# Reshaping a minibinder against THEM4

Let us begin with a tyrosine. It sat on an exposed strand of our target, the acyl-coenzyme A thioesterase THEM4 from a Gammaproteobacteria bacterium, offering a 67-residue minibinder both a backbone to pair with and a ring to lean on. Every structure and outcome here was computed rather than measured, so all are predictions of binding.

The target: MLTSLDQPSTMDDEMNKLRSDANNCFVCGPENPIGLKLIFSIGDDDICRSTFTPAENHCGYDGVTHGGIIFSALDDVMANWLFLKGFKAFTAKCEVRYRDALPIGTPVGLEGHCLKQRARLTLMRGLLIRNDSDKVVAEAEASFMLSGEPI

The starting binder: NEDEIERTFIFPLPNGEVEVKIKVKSPKDTRVTVTFDFDDEDGKLKRRRLLWKLVIRALAAFGPYVQ

Folding the sequences together gives this model.
Amino acid sequence: MLTSLDQPSTMDDEMNKLRSDANNCFVCGPENPIGLKLIFSIGDDDICRSTFTPAENHCGYDGVTHGGIIFSALDDVMANWLFLKGFKAFTAKCEVRYRDALPIGTPVGLEGHCLKQRARLTLMRGLLIRNDSDKVVAEAEASFMLSGEPI
Amino acid sequence: NEDEIERTFIFPLPNGEVEVKIKVKSPKDTRVTVTFDFDDEDGKLKRRRLLWKLVIRALAAFGPYVQ
Repeated sequence: MLTSLDQPSTMDDEMNKLRSDANNCFVCGPENPIGLKLIFSIGDDDICRSTFTPAENHCGYDGVTHGGIIFSALDDVMANWLFLKGFKAFTAKCEVRYRDALPIGTPVGLEGHCLKQRARLTLMRGLLIRNDSDKVVAEAEASFMLSGEPI
Repeated sequence: NEDEIERTFIFPLPNGEVEVKIKVKSPKDTRVTVTFDFDDEDGKLKRRRLLWKLVIRALAAFGPYVQ
């Protein structure tokens, strides 16, 4: 998906254009007017990463980030590891373990990495980490089913 | 069994269901599991937007535990 028509030299804009089937995703869709619009990349350590800072309109209780925002961000960092590797995949199962509340305005890091790949199944792990303390707010494990088509 | 709370939400669809299970084991250990169990070869990505609406609705019922 990252390389449909253009060179990889302008990754952010081209990745957004190449997401034709997810352009309205709440987390990474560039066309979702209320979306988080996160940009993901895979580093040399094979970990998919992004950052975001929850805003007031992402709250559950006053001043605290809604758990659905956290769930969605963790699912998508793991899914984007697959997408950036050239695979189209769908979440079959995702479990998130919430460990601490996340105050609105707290910058976080997202990490997603592969635990195992077997046939059409990929098992992924995700972490949502406060940048101010390195404390893990939530962690995820998910299974993804590959479509068999390269992006 | 002691302080654990568990709720399961089933969202039926024409070709299957989405299950959201919320389990509170302790104040700092809430687990939310979403399982997508349905057949839809043509619309799986479009259905992700609908499914996230359903998941967000289920999580709202457990706001104190899933913030």

That tyrosine was Y98. The binder's third strand ran alongside target A92 to Y98, its tail reached target Y61, and its helix lay nearby. At each step, a script made swaps in the incumbent, the best binder so far.

## R7E, K28N, W52V

With R7E, K28N and W52V, predicted binding stayed about level, and the incumbent stood. Loop residue 28 lost its salt bridge to target D100, while V52 in the helix gained packing against target F26. Position 7, on the first strand, made no lasting contact.

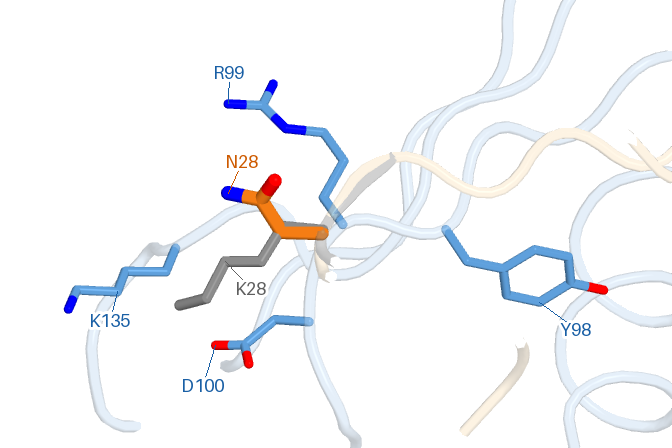
K28N near target Y98, R99, D100 and K135, with the old side chain gray, the new one orange and the target's residues blue. Here and below, any dashes link polar atoms that lie close in one sampled model; some don't hold up in repeat predictions, and the text doesn't count them.

## L45P, R48Y, R49L

The helix swaps L45P, R48Y and R49L were computed to be neutral and were not kept. The original side chains at most grazed the target, and Y48 only brushed target F90, so there was apparently little to lose.

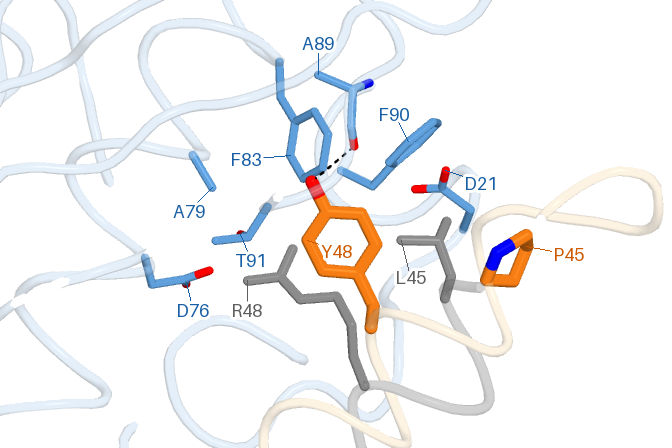
R48Y and L45P, with target residues including D76, A79 and F90.

## K28L, T30I, R31G

K28L, T30I and R31G were predicted to destabilize the complex. On the pairing strand, I30 still held target Y98, but G31 gave up packing against target E95 and R97. The loop's salt bridge went too, and the binder shifted. Glycine may have loosened the strand.

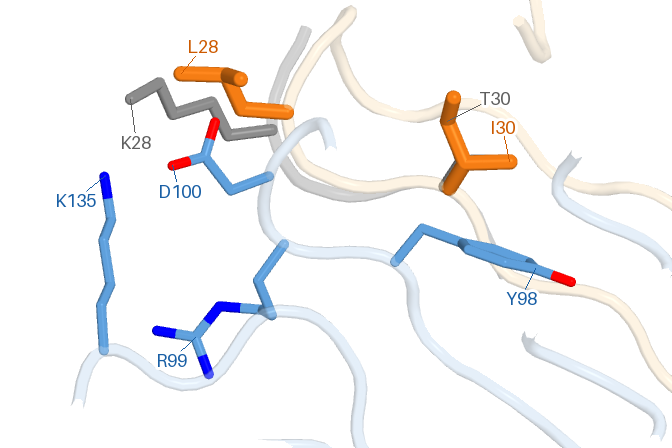
T30I and K28L beside target Y98, R99 and D100.

## R31D, L59M, V66S

R31D, L59M and V66S, in the strand, helix and tail respectively, made a far poorer predicted binder. It could not be placed reliably, so its contacts are unknown. Previously, R31 had rested against target E95 and R97, and V66 against target Y98.

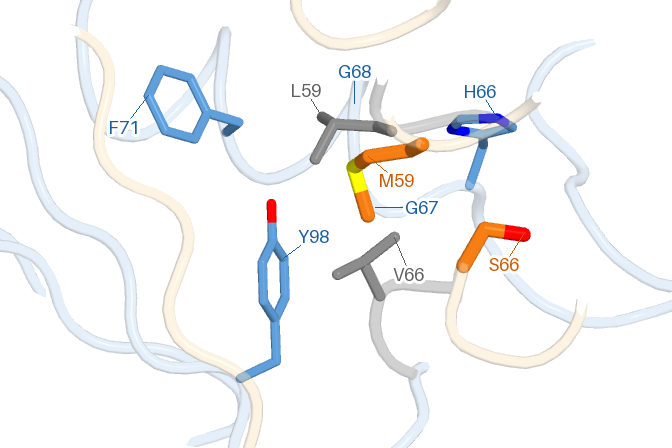
L59M and V66S, with target H66, G67, G68, F71 and Y98.

## R31K, F36I, Q67L

The modelled interaction got weaker with R31K, F36I and Q67L. K31 gained a salt bridge to target E95, and L67 in the tail met target G60 and Y61. On the strand, however, I36 kept only its backbone hydrogen bond. Losing the ring's packing against target T91 and A92 may have outweighed those gains.

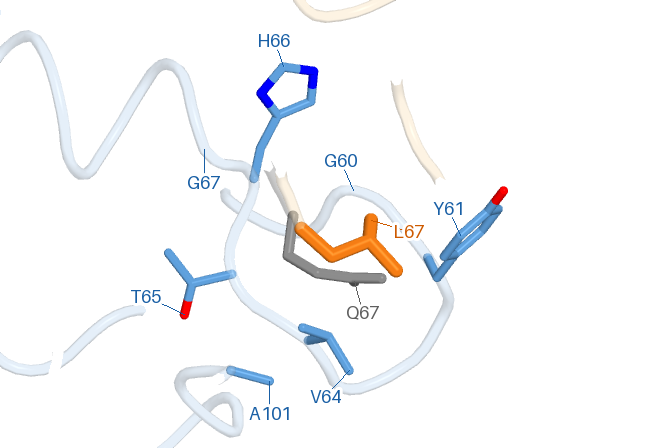
Q67L among target residues including G60, Y61 and H66.

## D29L, T33P, T35D

The strand swaps D29L, T33P and T35D were computed to be highly unfavorable, leaving no trustworthy binding arrangement. Leucine could not reproduce D29's salt bridge to target R97, nor proline T33's hydrogen bond to target E95. Proline also lacks a backbone NH and may have disrupted the sheet.

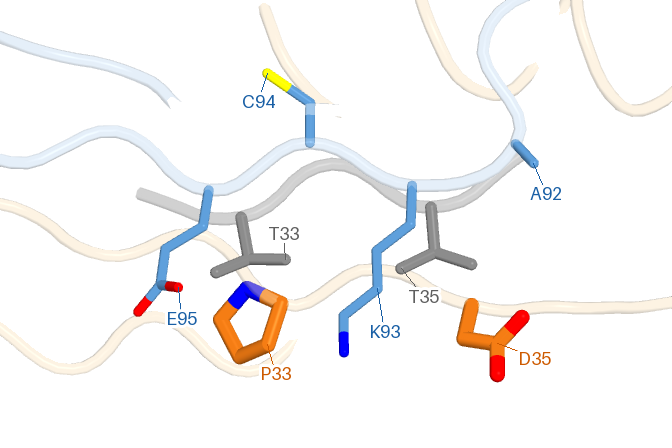
T33P and T35D alongside target A92, K93, C94 and E95.

## R31N, F36M, P64V

R31N, F36M and P64V were predicted to destabilize the complex severely. They replaced packing residues near both ends of the strand, plus the tail proline that had met target Y61. Without a dependable structure, we cannot apportion the blame.

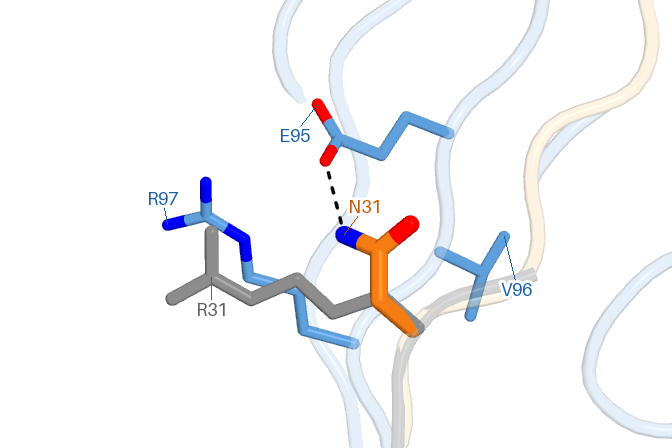
R31N with target E95, V96 and R97.

## T30R, R48H, L59P

A poorer predicted binder came from T30R, R48H and L59P, and its placement was uncertain. Arginine replaced the strand threonine that had leaned on target Y98, and proline may have distorted the helix near target H66 and G67.

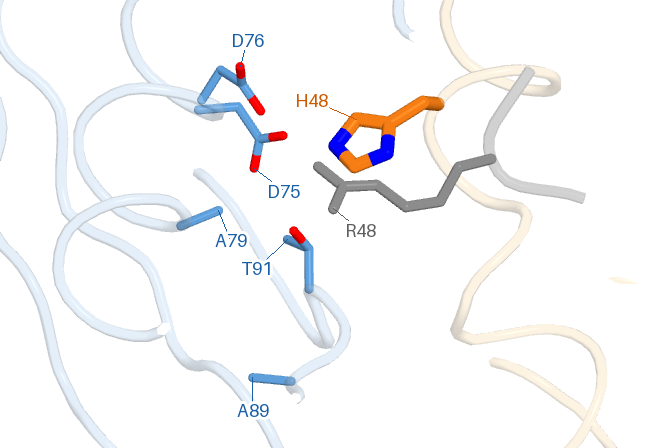
R48H near target D75, D76 and T91, with the variant laid onto the earlier design's pose.

## R31Q, R48H, A60S

R31Q, R48H and A60S left the modelled interaction essentially unchanged, so the starting design remained the incumbent. On the strand, Q31 gained a hydrogen bond to target E95 while T33 lost its own, perhaps an even trade. In the helix, H48 found no steady partner and S60 only skimmed target H66.

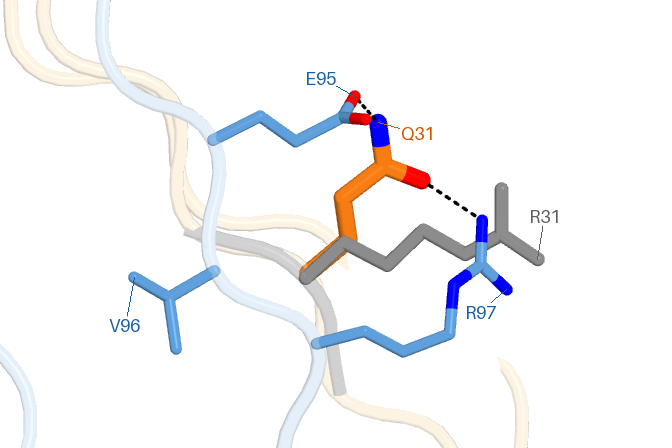
R31Q beside target E95, V96 and R97.

## T30I, K44H, R48H

T30I, K44H and R48H were predicted to stabilize the complex, giving a new incumbent. I30 preserved the strand's backbone bond and packing with target Y98. Meanwhile the helix engaged: H44 met target F90, H48 target C25, and the unchanged R47 target T91.

Notice that T30I and R48H had both appeared earlier without a gain. That hints at K44H or the combination, though no step isolated it.

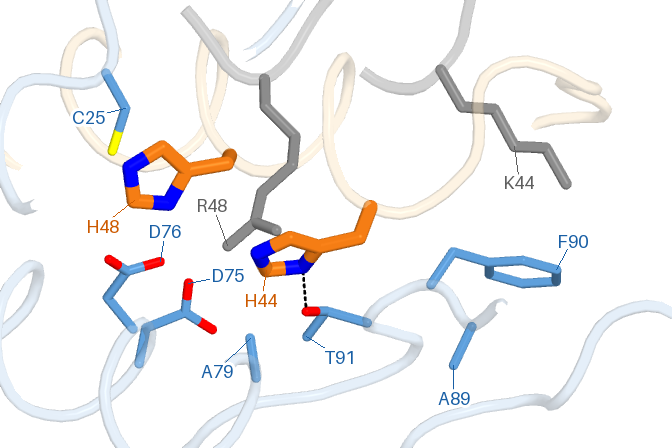
R48H and K44H, with target residues including C25, D75, F90 and T91.

## K28R, L51F, V66A

K28R, L51F and V66A were computed to be unfavorable. R28 kept the loop's salt bridge, and tail position 66 remained marginal. But L51 in the helix had nestled against target F71 and D75, and phenylalanine held neither. The binder shifted and other helix contacts fell away, suggesting that the ring fitted poorly.

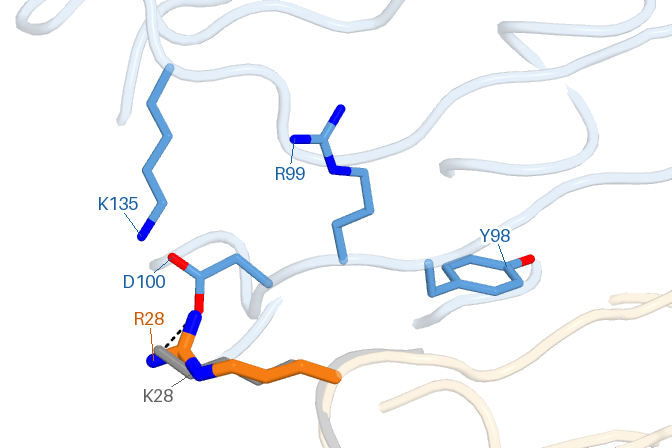
K28R near target Y98, R99, D100 and K135.

## N15Y, R47A, Y65E

The modelled interaction got stronger with N15Y, R47A and Y65E, and all were carried forward. The contacts do not explain why. Loop positions 15 and 65 had no stable target contact before or after, and trimming helix residue 47 removed packing against target F90 and T91.

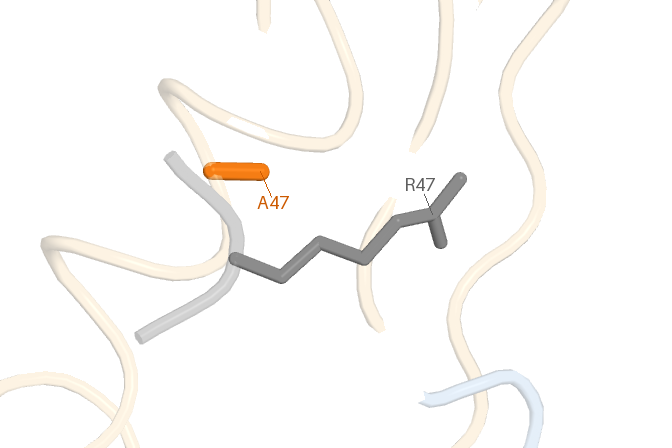
R47A, with the old binder laid onto the new pose and no target residue close enough to draw.

## I30V, R49E, L51G

I30V, R49E and L51G produced a much poorer predicted binder. V30 retained the strand's hold on target Y98, and helix residue R49 had hardly been involved. G51, though, lost target F71 and D75, which binder W52 now contacted, and H48 lost a hydrogen bond to that aspartate. Glycine plausibly left a gap and softened the helix.

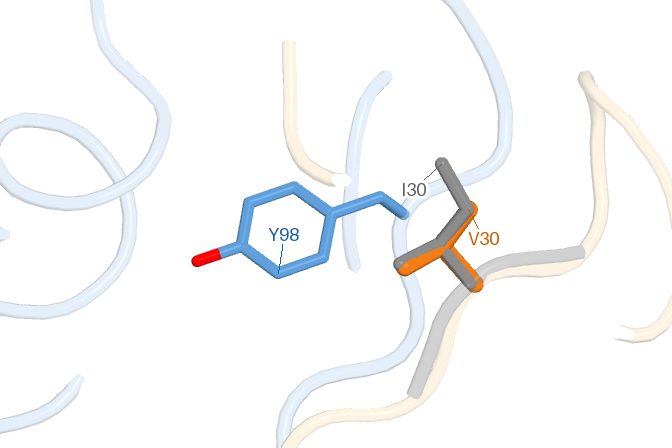
I30V beside target Y98.

## D29E, I30A, I56F

D29E, I30A and I56F weakened the modelled interaction. Despite keeping its charge, E29 lost the strand's salt bridge to target R97, so length may have mattered. A30 still met target Y98, with less surface to offer. In the helix, F56 reached beyond target H66 to G68 and I69 without rescuing the design.

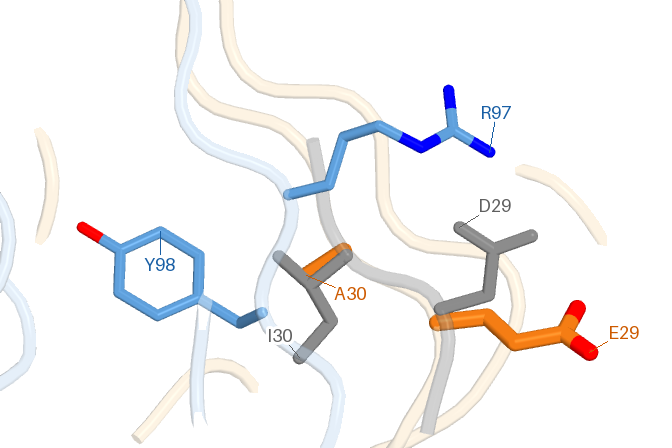
I30A and D29E beside target R97 and Y98.

## V34E, F36Y, L59K

V34E, F36Y and L59K were computed to be strongly unfavorable. Yet their contacts persisted, including the strand's backbone bonds to target C94 and A92. The likely cost was chemical: E34 put a charge against target F71, and K59 put another on the helix face meeting target H66 and G67. Stripping water from unpaired charges is expensive.

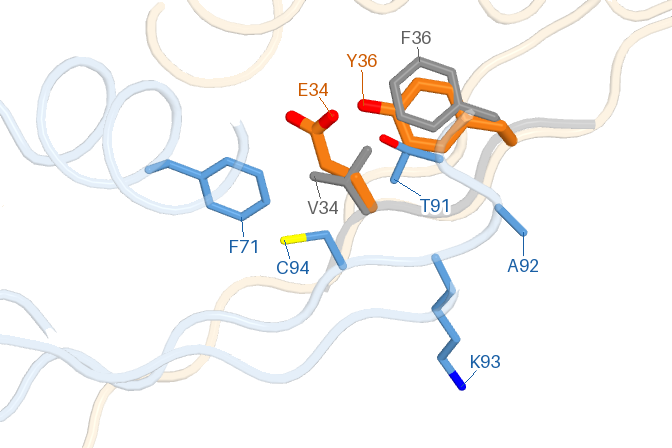
V34E and F36Y, with target residues including F71, T91, A92 and C94.

## K28A, T33I, W52L

K28A, T33I and W52L made a better predicted binder, which became the incumbent. In the helix, L52 kept target F26 and exchanged tryptophan's contacts with target I34 and S72 for G68 and I69. I33, a good strand former, lay against target K93 and E95 without threonine's hydrogen bond, while binder P64 gained a backbone hydrogen bond to target Y61. A better nonpolar fit may have outweighed losing the loop's salt bridge to target D100.

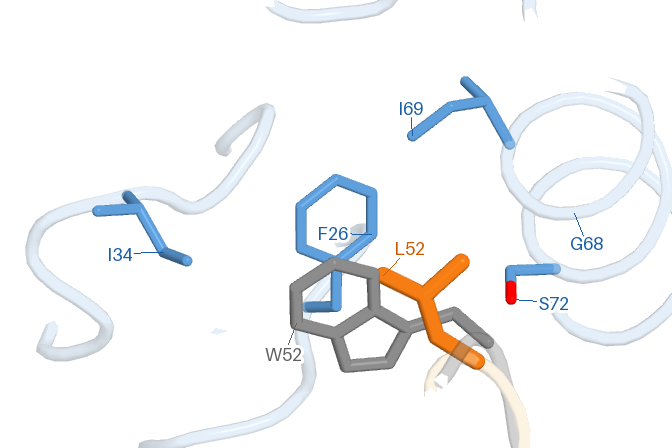
W52L among target F26, I34, G68, I69 and S72.

## K25R, A28K, L45A

Predicted binding hardly moved with K25R, A28K and L45A, and the incumbent stayed. Restoring the loop lysine did not restore its salt bridge. Position 25 on the second strand remained uninvolved, and helix position 45 lost only a glancing contact with target F90.

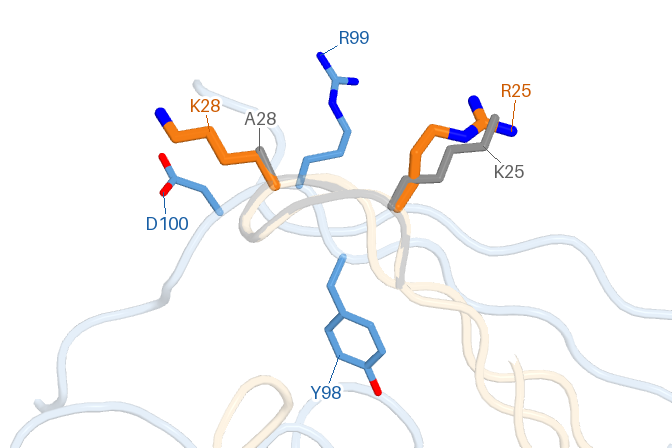
A28K and K25R, with target Y98, R99 and D100.

## L51Q, L52R, Q67L

L51Q, L52R and Q67L were predicted to destabilize the complex. Q51 kept target F71 and hydrogen-bonded to D75, but R52 abandoned target F26, G68 and I69 for S72. Tail residue 67 left target Y61 for G67 and Y98. The more polar helix face probably suited this greasy patch less well, though the tail may have shared the blame.

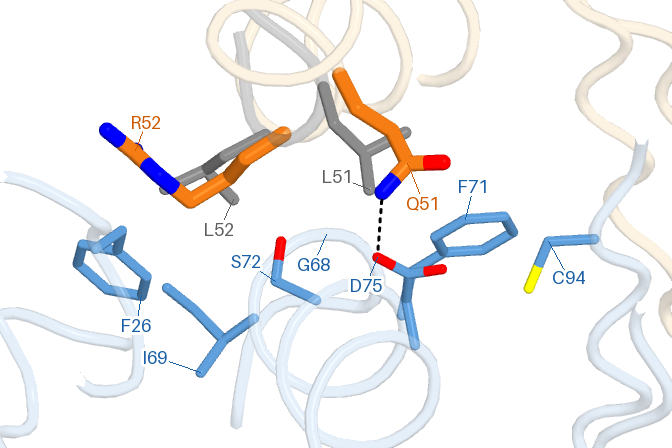
L52R and L51Q, with target residues including F26, I69, F71, S72 and D75.

## The resulting design

The best design carried N15Y, K28A, T30I, T33I, K44H, R47A, R48H, W52L and Y65E. It was a far better predicted binder than the start, with a confidently modelled interface.

Its sequence: NEDEIERTFIFPLPYGEVEVKIKVKSPADIRVIVTFDFDDEDGHLKAHRLLLKLVIRALAAFGPEVQ

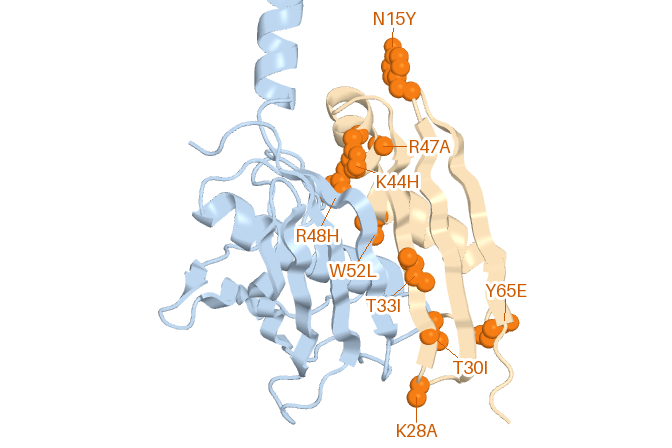
The whole final complex, with the target pale blue, the binder pale orange and side chains that differ from the start as orange spheres.

## What this target wants

So what should you take away? Swaps always came in groups, so preferences at single positions remain inferences.

First, the predictions favored an intact strand, with binder positions 30, 32, 34 and 36 pairing with target Y98, V96, C94 and A92. That meant branched nonpolar side chains at 30 and 32 to 34, phenylalanine at 36, and aspartate at 29 facing target R97. Position 31 kept arginine, with glutamine apparently tolerated.

Second, they favored a helix with aliphatic residues at 51, 52, 55, 56 and 59, notably leucine at 51 and 52, covering target F26, H66 to I69, and F71. Toward its other end, polar E41, H44 and H48 supplied hydrogen bonds to target S147, T91 and D75. In the tail, P64 and Q67 held target Y61, whereas the loop's salt bridge to target D100 was dispensable.

The predictions went against designs with proline or glycine in the pairing strand or on the helix's nonpolar face, charges at 34, 52 or 59, or replacements for L51 or F36.